Nanobody variants against an actinomycete cupin domain protein

The target was an (S)-ureidoglycine aminohydrolase cupin domain-containing protein from Actinomycetes: MTISDVQVLAKGEGVAVIPPPTDYAEVSPGWREVEHRARLEVPGALAAAWEGVPGSVRIPRWPYHEVCVLLRGRVAIEDAEGGRREFGAGESFLVPAGFDGWWHTLEATEKIFVAIPGGAA

The starting binder was a 119-residue nanobody: EVQLVESGGGLVQAGGSLRLSCAASGFTFSRRVMYWYRQAPGKQRVVVASINTDGGTNYSNSVKGRFTISRDNAKNTVYLQMNSLKPEDTAVYYCAREKSKLNPFEMHWGQGTQVTVSS

Predicted structure:
Amino acid sequence: MTISDVQVLAKGEGVAVIPPPTDYAEVSPGWREVEHRARLEVPGALAAAWEGVPGSVRIPRWPYHEVCVLLRGRVAIEDAEGGRREFGAGESFLVPAGFDGWWHTLEATEKIFVAIPGGAA
Amino acid sequence: EVQLVESGGGLVQAGGSLRLSCAASGFTFSRRVMYWYRQAPGKQRVVVASINTDGGTNYSNSVKGRFTISRDNAKNTVYLQMNSLKPEDTAVYYCAREKSKLNPFEMHWGQGTQVTVSS
């Protein structure tokens, strides 16, 4: 491997993927997002840049451990009991696999995320 | 049952063209992102192109400008038009989709179709 195998995680880099909105249990009108995934597949992880506009999605069982590093904007994570925490630019957090809740994009947001499979024995 | 069946592979001289097809069944095709991957001998399987549900396309740097992914939702088919083929494009080409957002680390794969580019 050489320096050419080192991949930038940024808007406009990698492979742009738009998750089908029907993959969410609920999705607000006008929800839009793009994942800019690294081209090299890494066993056991998915690394990407992400951009989204204001809106909300319901995820009753978070499908993987998700490490998020916010570059711009503001989001909230809300649990099934209404507990809620907001995060802004420069903040980082992990949503554990199996988390039952909502992702709210509160402003136009850009993040880096790493998805790590959960529940493996 | 999800099925993905590739066709259109073969032997072609460098500089030539091929068009791959992937017939899909067992899922709502128009609602899924579709991919073409390839695996050269002794190498990892790597993404070549993807096409989103809105028709937006993406390509690896090695194929930009030469390959075109497209889809026909009425026929449940995804295509890969490959132009200006090079010997380094020799590989088994696979049509794929992610199993779901819940399991993005696993893919449904087709059987693959061999593309061989002679010098």

The site combined strands and loops. CDR2 lay along target V15 to I18, while CDR1 reached target D23. CDR3 met the charged target residues E35 and R37 and a hydrophobic patch around target L46, Y64 and A115. All structures and outcomes here come from computed predictions, with no affinities measured. Numbering is sequential along each chain, without an antibody scheme. Every swap was made in the parent, meaning the best binder so far.

The first variant carried R31->H + S50->F + F105->E. Binder R31 had grazed target P20 and T22, and binder S50 target V15 and A16, while F105 in CDR3 had rested against target A45, L46, Y64, A115 and P117. The combination was predicted to be strongly deleterious. No reliable pose emerged. Replacing an aromatic ring with a charge on a hydrophobic patch was a likely cause, though that swap was not isolated.

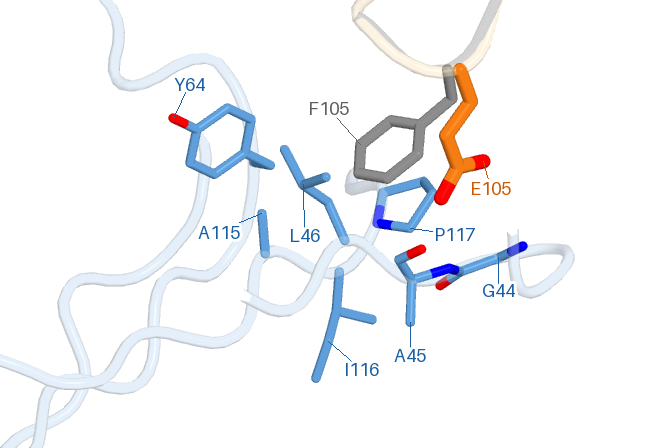
F105->E, overlaid on the parent's pose near target L46, Y64, A115 and P117, with the old side chain gray, the new one orange and target residues blue. Here and below, any dashes link polar atoms that lie close in one sampled model; the text counts only contacts that most of the models share.

R31->D reversed the charge of a CDR1 residue that only brushed target P20 and T22. It was predicted to be beneficial and was carried forward. The aspartate made only a glancing contact with target P20, so contacts did not explain the gain.

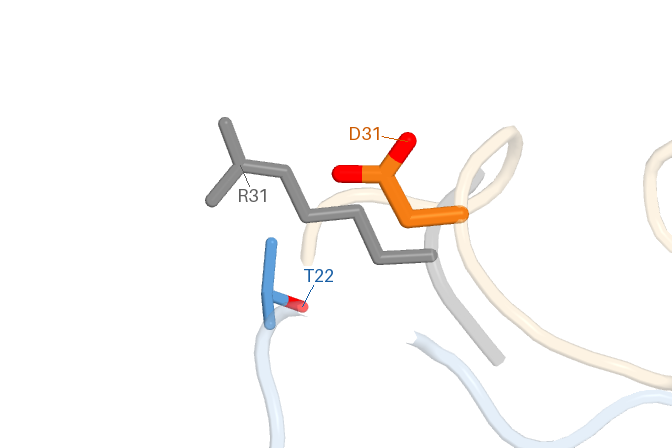
R31->D beside target T22.

In S50->V + N58->R + K101->V, the old serine had skimmed target V15 and A16, and the asparagine had contacted both, hydrogen bonding to the latter's backbone. The CDR3 lysine had lain against target D23 and Y24 and paired with target E35. The prediction was deleterious. The pose shifted, placing binder V50 on target V15 and L40, binder R58 on target G14 and V15, and binder V101 on target P19 and P20. This packing may not have repaid the lost polar bonds.

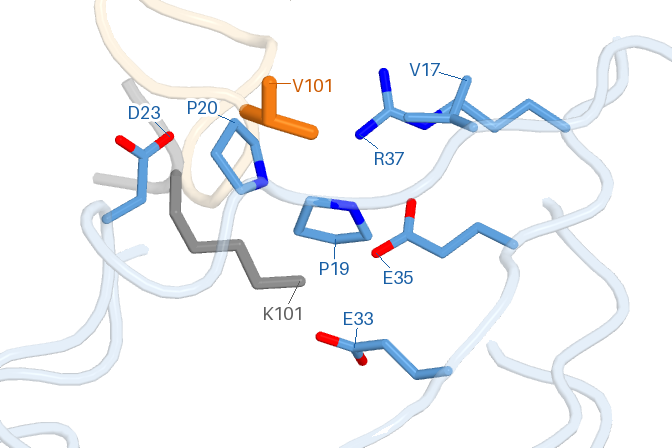
K101->V among target P19, P20, D23, E35 and R37.

N52->H + N58->Q replaced CDR2 asparagines that hydrogen bonded to the target backbone, the first at A16 and I18 and the second at A16. The pair was predicted to be strongly deleterious, and the binder could not be placed with confidence. The larger side chains may have disturbed the fit along the strand.

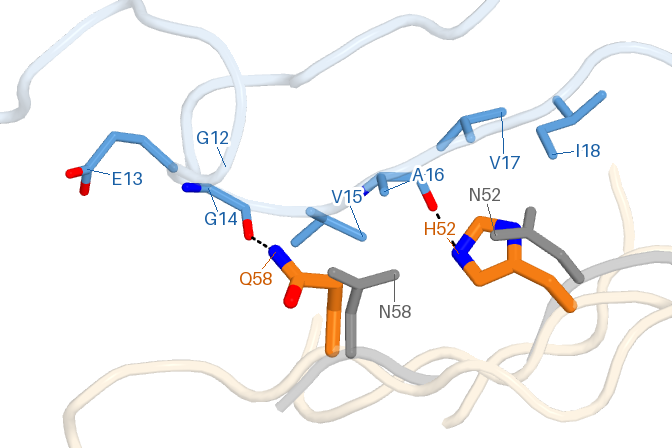
N52->H and N58->Q along target G14 to I18.

Y35->I + L102->S altered a CDR1 contact with target V17 and a CDR3 contact with target P63. These swaps were predicted to be deleterious. The isoleucine found no stable partner and the serine scarcely reached target P63. Binder K99 gained a salt bridge to target E41, but binder R32 lost its bridge to target D23, suggesting that the smaller side chains let the interface settle differently.

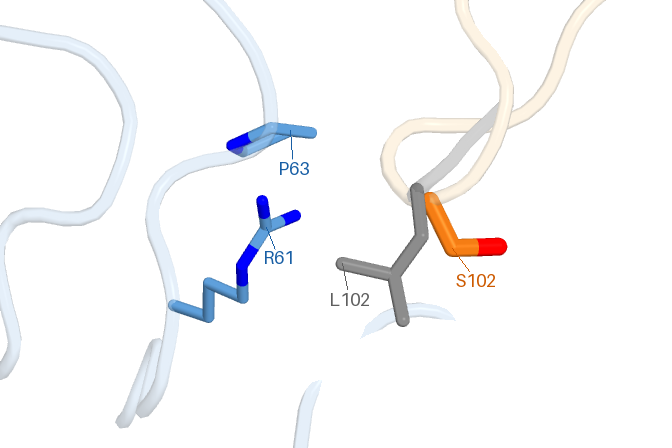
L102->S near target R61 and P63.

With R32->Q + N58->T, the variant replaced a CDR1 arginine that leaned on target P20 and paired with target D23, along with the asparagine bonded to target A16. The predicted effect was strongly deleterious. No dependable pose was found. Glutamine cannot form a salt bridge, which plausibly contributed.

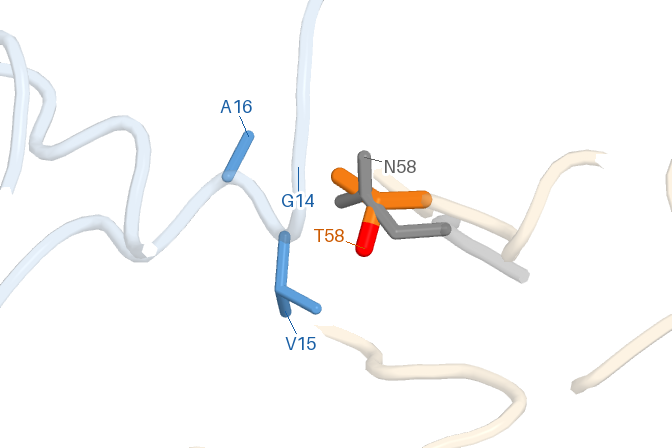
N58->T beside target G14, V15 and A16.

Y35->R + Y59->F changed one tyrosine lying on target V17 and another, in CDR2, whose backbone hydrogen bonded to target R39. This variant was predicted to be strongly deleterious and yielded no trustworthy pose. Phenylalanine could in principle keep a backbone bond, so suspicion fell more on the new positive charge near target V17 and R37.

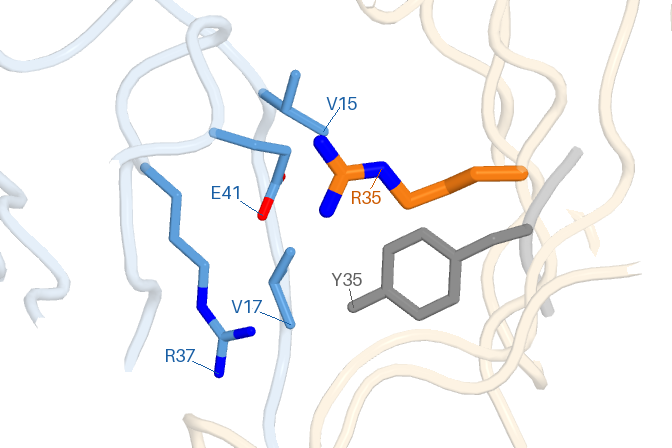
Y35->R with target V15, V17, R37 and E41.

R32->S + S100->R + K101->Y involved three residues around target D23. The arginine had formed a salt bridge with it, the serine had grazed it, and the lysine had lain against it while pairing with target E35. The set was predicted to be deleterious. Binder Y101 contacted target D23, Y24, P60 and P63, but binder S32 only brushed target P20 and binder R100 had no lasting contact. Aromatic packing apparently did not replace the salt bridges.

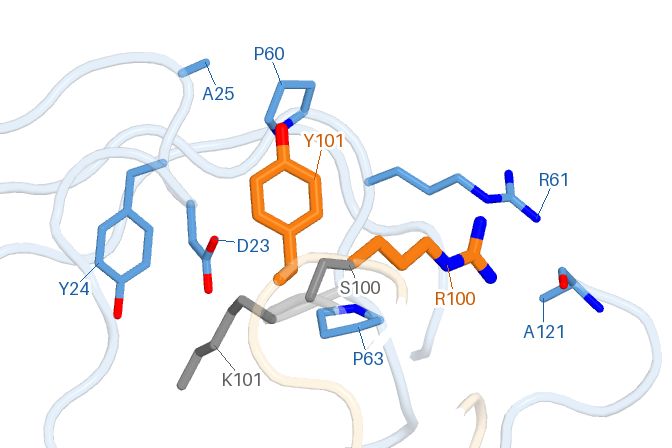
K101->Y and S100->R near target D23, Y24, P60 and P63.

V33->A + S100->G shortened a CDR1 valine lightly touching target V17 and I18 and the CDR3 serine beside target D23. Together they were predicted to be deleterious. The alanine lost steady contact, while the glycine stayed near target D23. Less hydrophobic cover or a more flexible CDR3 could have been responsible.

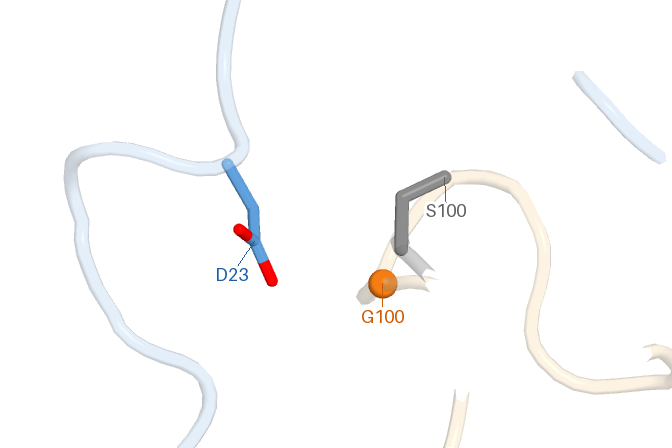
S100->G beside target D23.

K101->M + P104->M exchanged the lysine paired with target E35 and a CDR3 proline resting on target Y64. The result was predicted to be deleterious. Both methionines packed broadly, the first on target V17, P19, P20 and D23 and the second on target R37, L46, Y64 and A115. The lysine's charge or the proline's rigidity probably mattered more than the added surface.

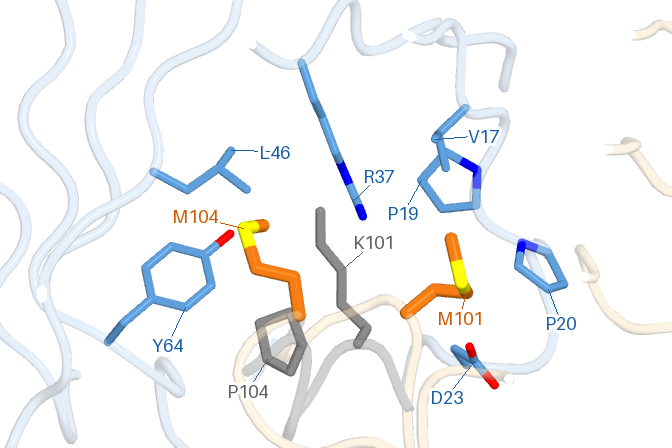
K101->M and P104->M among target P19, P20, D23, R37, L46 and Y64.

In T53->S + N58->D + M107->Y, only the asparagine had held steady contacts, with target V15 and A16. The variant was predicted to be beneficial and became the parent. Binder D58 stayed on target V15 and formed a salt bridge with target R39, binder Y107 in CDR3 met target P43, and binder S53 in CDR2 grazed target I18. Both the charge pair and the ring against proline were plausible contributors.

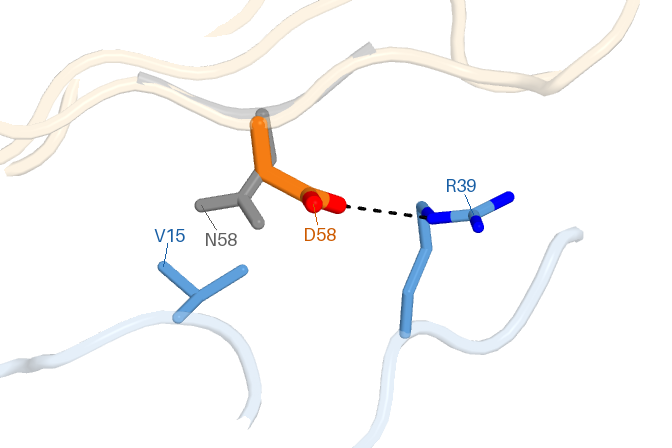
N58->D near target V15 and R39, with the old binder overlaid on the new pose.

P104->Y replaced the proline, which now lay against target L46 and Y64. On its own, this swap was predicted to be deleterious. Tyrosine kept those contacts, reached target R37 and hydrogen bonded to target E35, but binder K101 lost its hydrogen bond to target Y64. The larger residue may have disrupted a loop shape that proline supported.

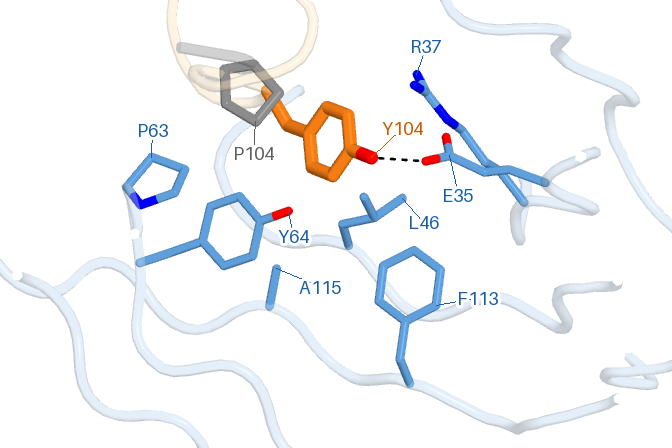
P104->Y among target E35, R37, L46 and Y64.

R32->H + Y59->D changed the arginine engaging target P20 and D23 and a tyrosine now only marginally touching target R39. The prediction was strongly deleterious. The histidine merely skimmed target P20, and the new aspartate target R39. Binder D58 also lost its pairing with that arginine, so salt bridge losses in both CDR1 and CDR2 offered a likely explanation.

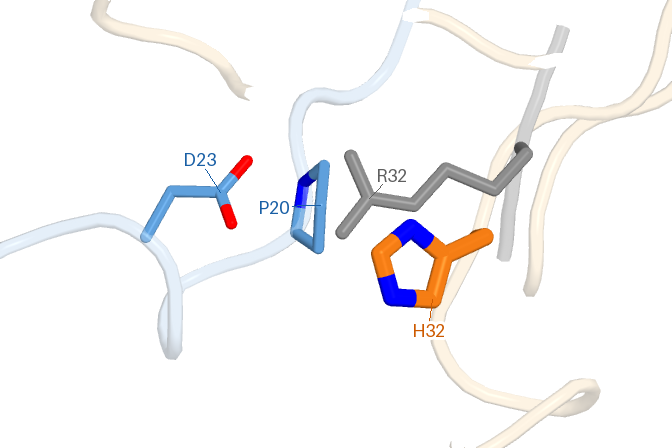
R32->H beside target P20 and D23.

Before S50->F + P104->R, the CDR2 serine had brushed target V15 and the proline had sat on target L46 and Y64. The swaps were predicted to be strongly deleterious. Phenylalanine packed against target V15 and A16, while arginine paired with target E35 but came close to target R37. Charge repulsion, altered loop shape or crowding at the strand could each have contributed.

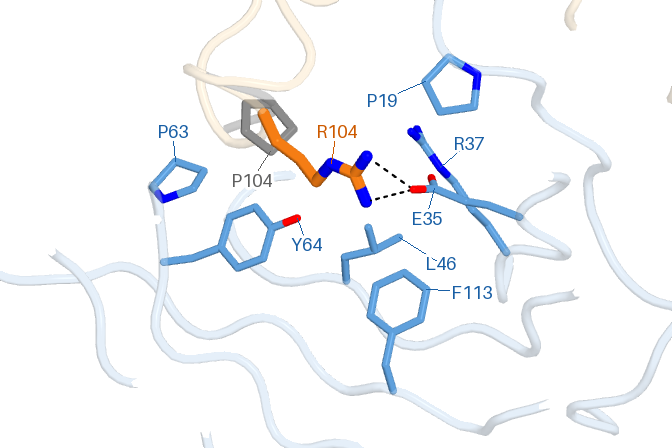
P104->R among target E35, R37, L46 and Y64.

N52->M + Y59->Q replaced CDR2 residues in light contact with target A16 and R39, respectively. This pair was predicted to be strongly deleterious. Methionine lay on target I18 and the glutamine's backbone bonded to target R39, while binder D31 lost its packing on target P20. These modest changes did not account for so large a drop.

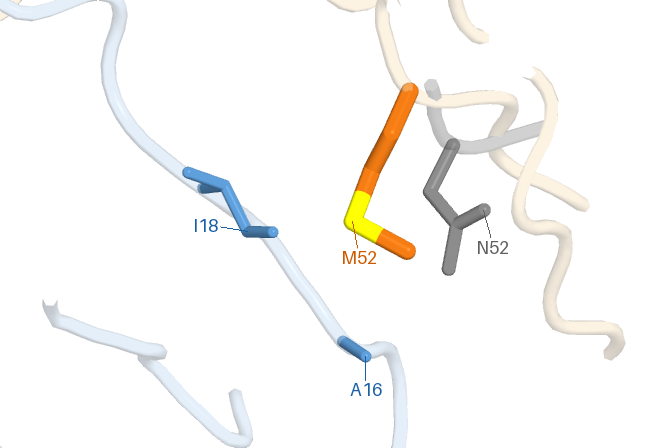
N52->M near target A16 and I18.

Y35->R + E98->D altered two neighbors of target R37, a tyrosine that grazed it and a CDR3 glutamate that formed a salt bridge with it. The predicted outcome was strongly deleterious, with no reliable placement of the binder. As in the earlier variant with arginine at binder position 35, repulsion from target R37 was a possible cause.

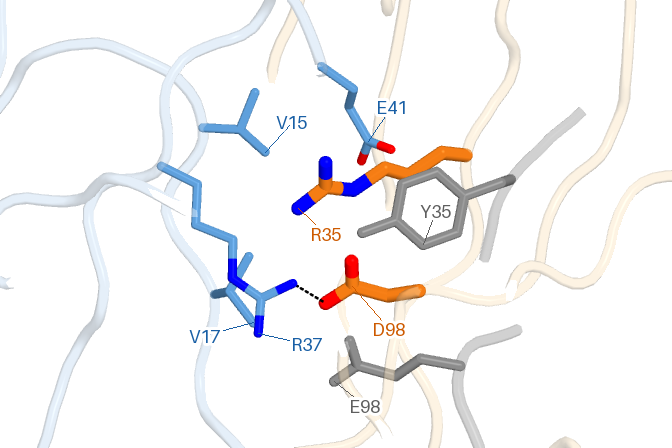
Y35->R and E98->D with target V15, V17, R37 and E41.

In N52->D + D54->G, both in CDR2, the asparagine had just reached target A16 and the aspartate had lacked a steady partner. The pair was predicted to be beneficial, and both swaps were kept. Binder D52 settled against target A16, while binder G54 made no stable contact. Glycine may have eased the loop's turn, but the two effects were not separated.

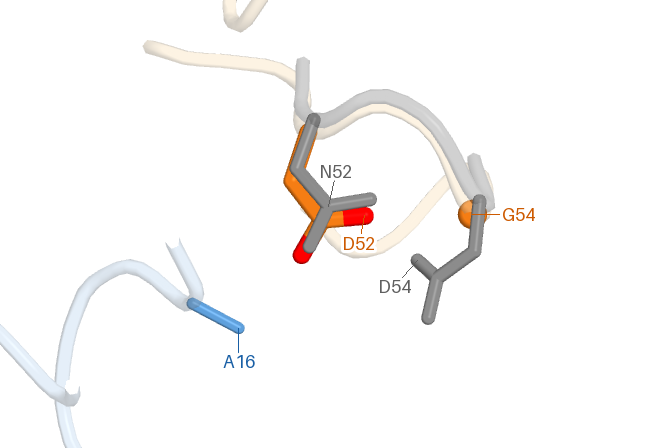
N52->D and D54->G near target A16.

D52->E + S100->D changed residues resting on target A16 and D23, respectively. The variant was predicted to be neutral, so the parent stayed. Glutamate added contact with target V15 and a hydrogen bond to the backbone of target A16, and binder D100 remained on target D23. Binder P104 lost contact with target L46, perhaps offsetting the additions.

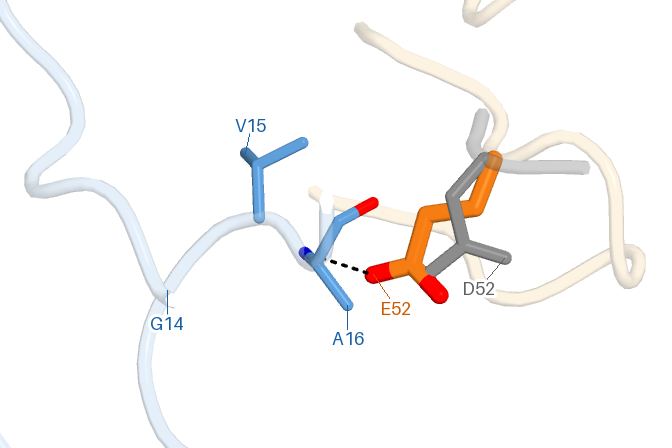
D52->E along target G14, V15 and A16.

E98->Q + L102->I replaced the glutamate paired with target R37 and the leucine lying against target D23, Y24 and P63. This combination was predicted to be beneficial and was carried forward. Glutamine only grazed target R37, and isoleucine only brushed target D23 and P63. The thinner contacts left the gain unexplained.

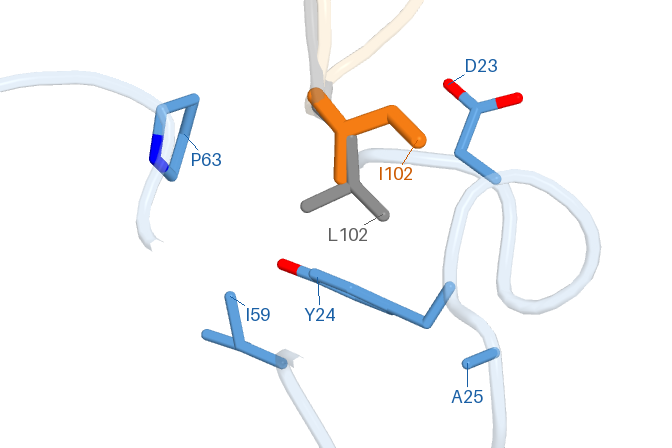
L102->I near target D23, Y24 and P63.

That variant was the best overall and was predicted to be far better than the start, with a confidently modelled interface. It carried R31->D + N52->D + T53->S + D54->G + N58->D + E98->Q + L102->I + M107->Y.

Its sequence was: EVQLVESGGGLVQAGGSLRLSCAASGFTFSDRVMYWYRQAPGKQRVVVASIDSGGGTDYSNSVKGRFTISRDNAKNTVYLQMNSLKPEDTAVYYCARQKSKINPFEYHWGQGTQVTVSS

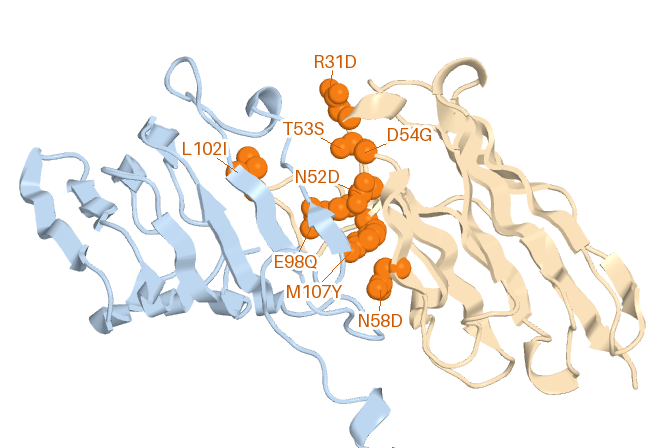
The final complex, with the target pale blue, the binder pale orange and side chains that differ from the start as orange spheres.

Against this target, the predictions favored hydrophobic packing supported by well-placed salt bridges. In CDR3, the best design kept aromatic F105 on the patch around target L46, Y64 and A115, with compact, rigid binder P104 beside it and binder Y107 on target P43. Its charge pairs joined binder R32 to target D23, binder K101 to target E35, and binder D58 to target R39. The bridge from binder E98 to target R37 was dispensable, at least alongside L102->I. Along the target V15 to V17 strand, the favored binder residues were a small S50, a nonpolar V33 and, with G54 present, either acidic residue at 52. Aspartate was preferred to arginine at binder 31. Framework residues Y37, Q44, V46 and V47 also met the target loop from R39 to P43, but were never varied.

The predictions disfavored variants that removed the positive charge at binder 32 or 101, put a charge at 105, placed arginine at 35 or phenylalanine at 50, or replaced binder Y59 or P104. Of these, only a swap at 104 was tested alone, so the other cautions rest on combinations. Larger side chains that added contacts were repeatedly disfavored when they displaced the CDR3 lysine or proline.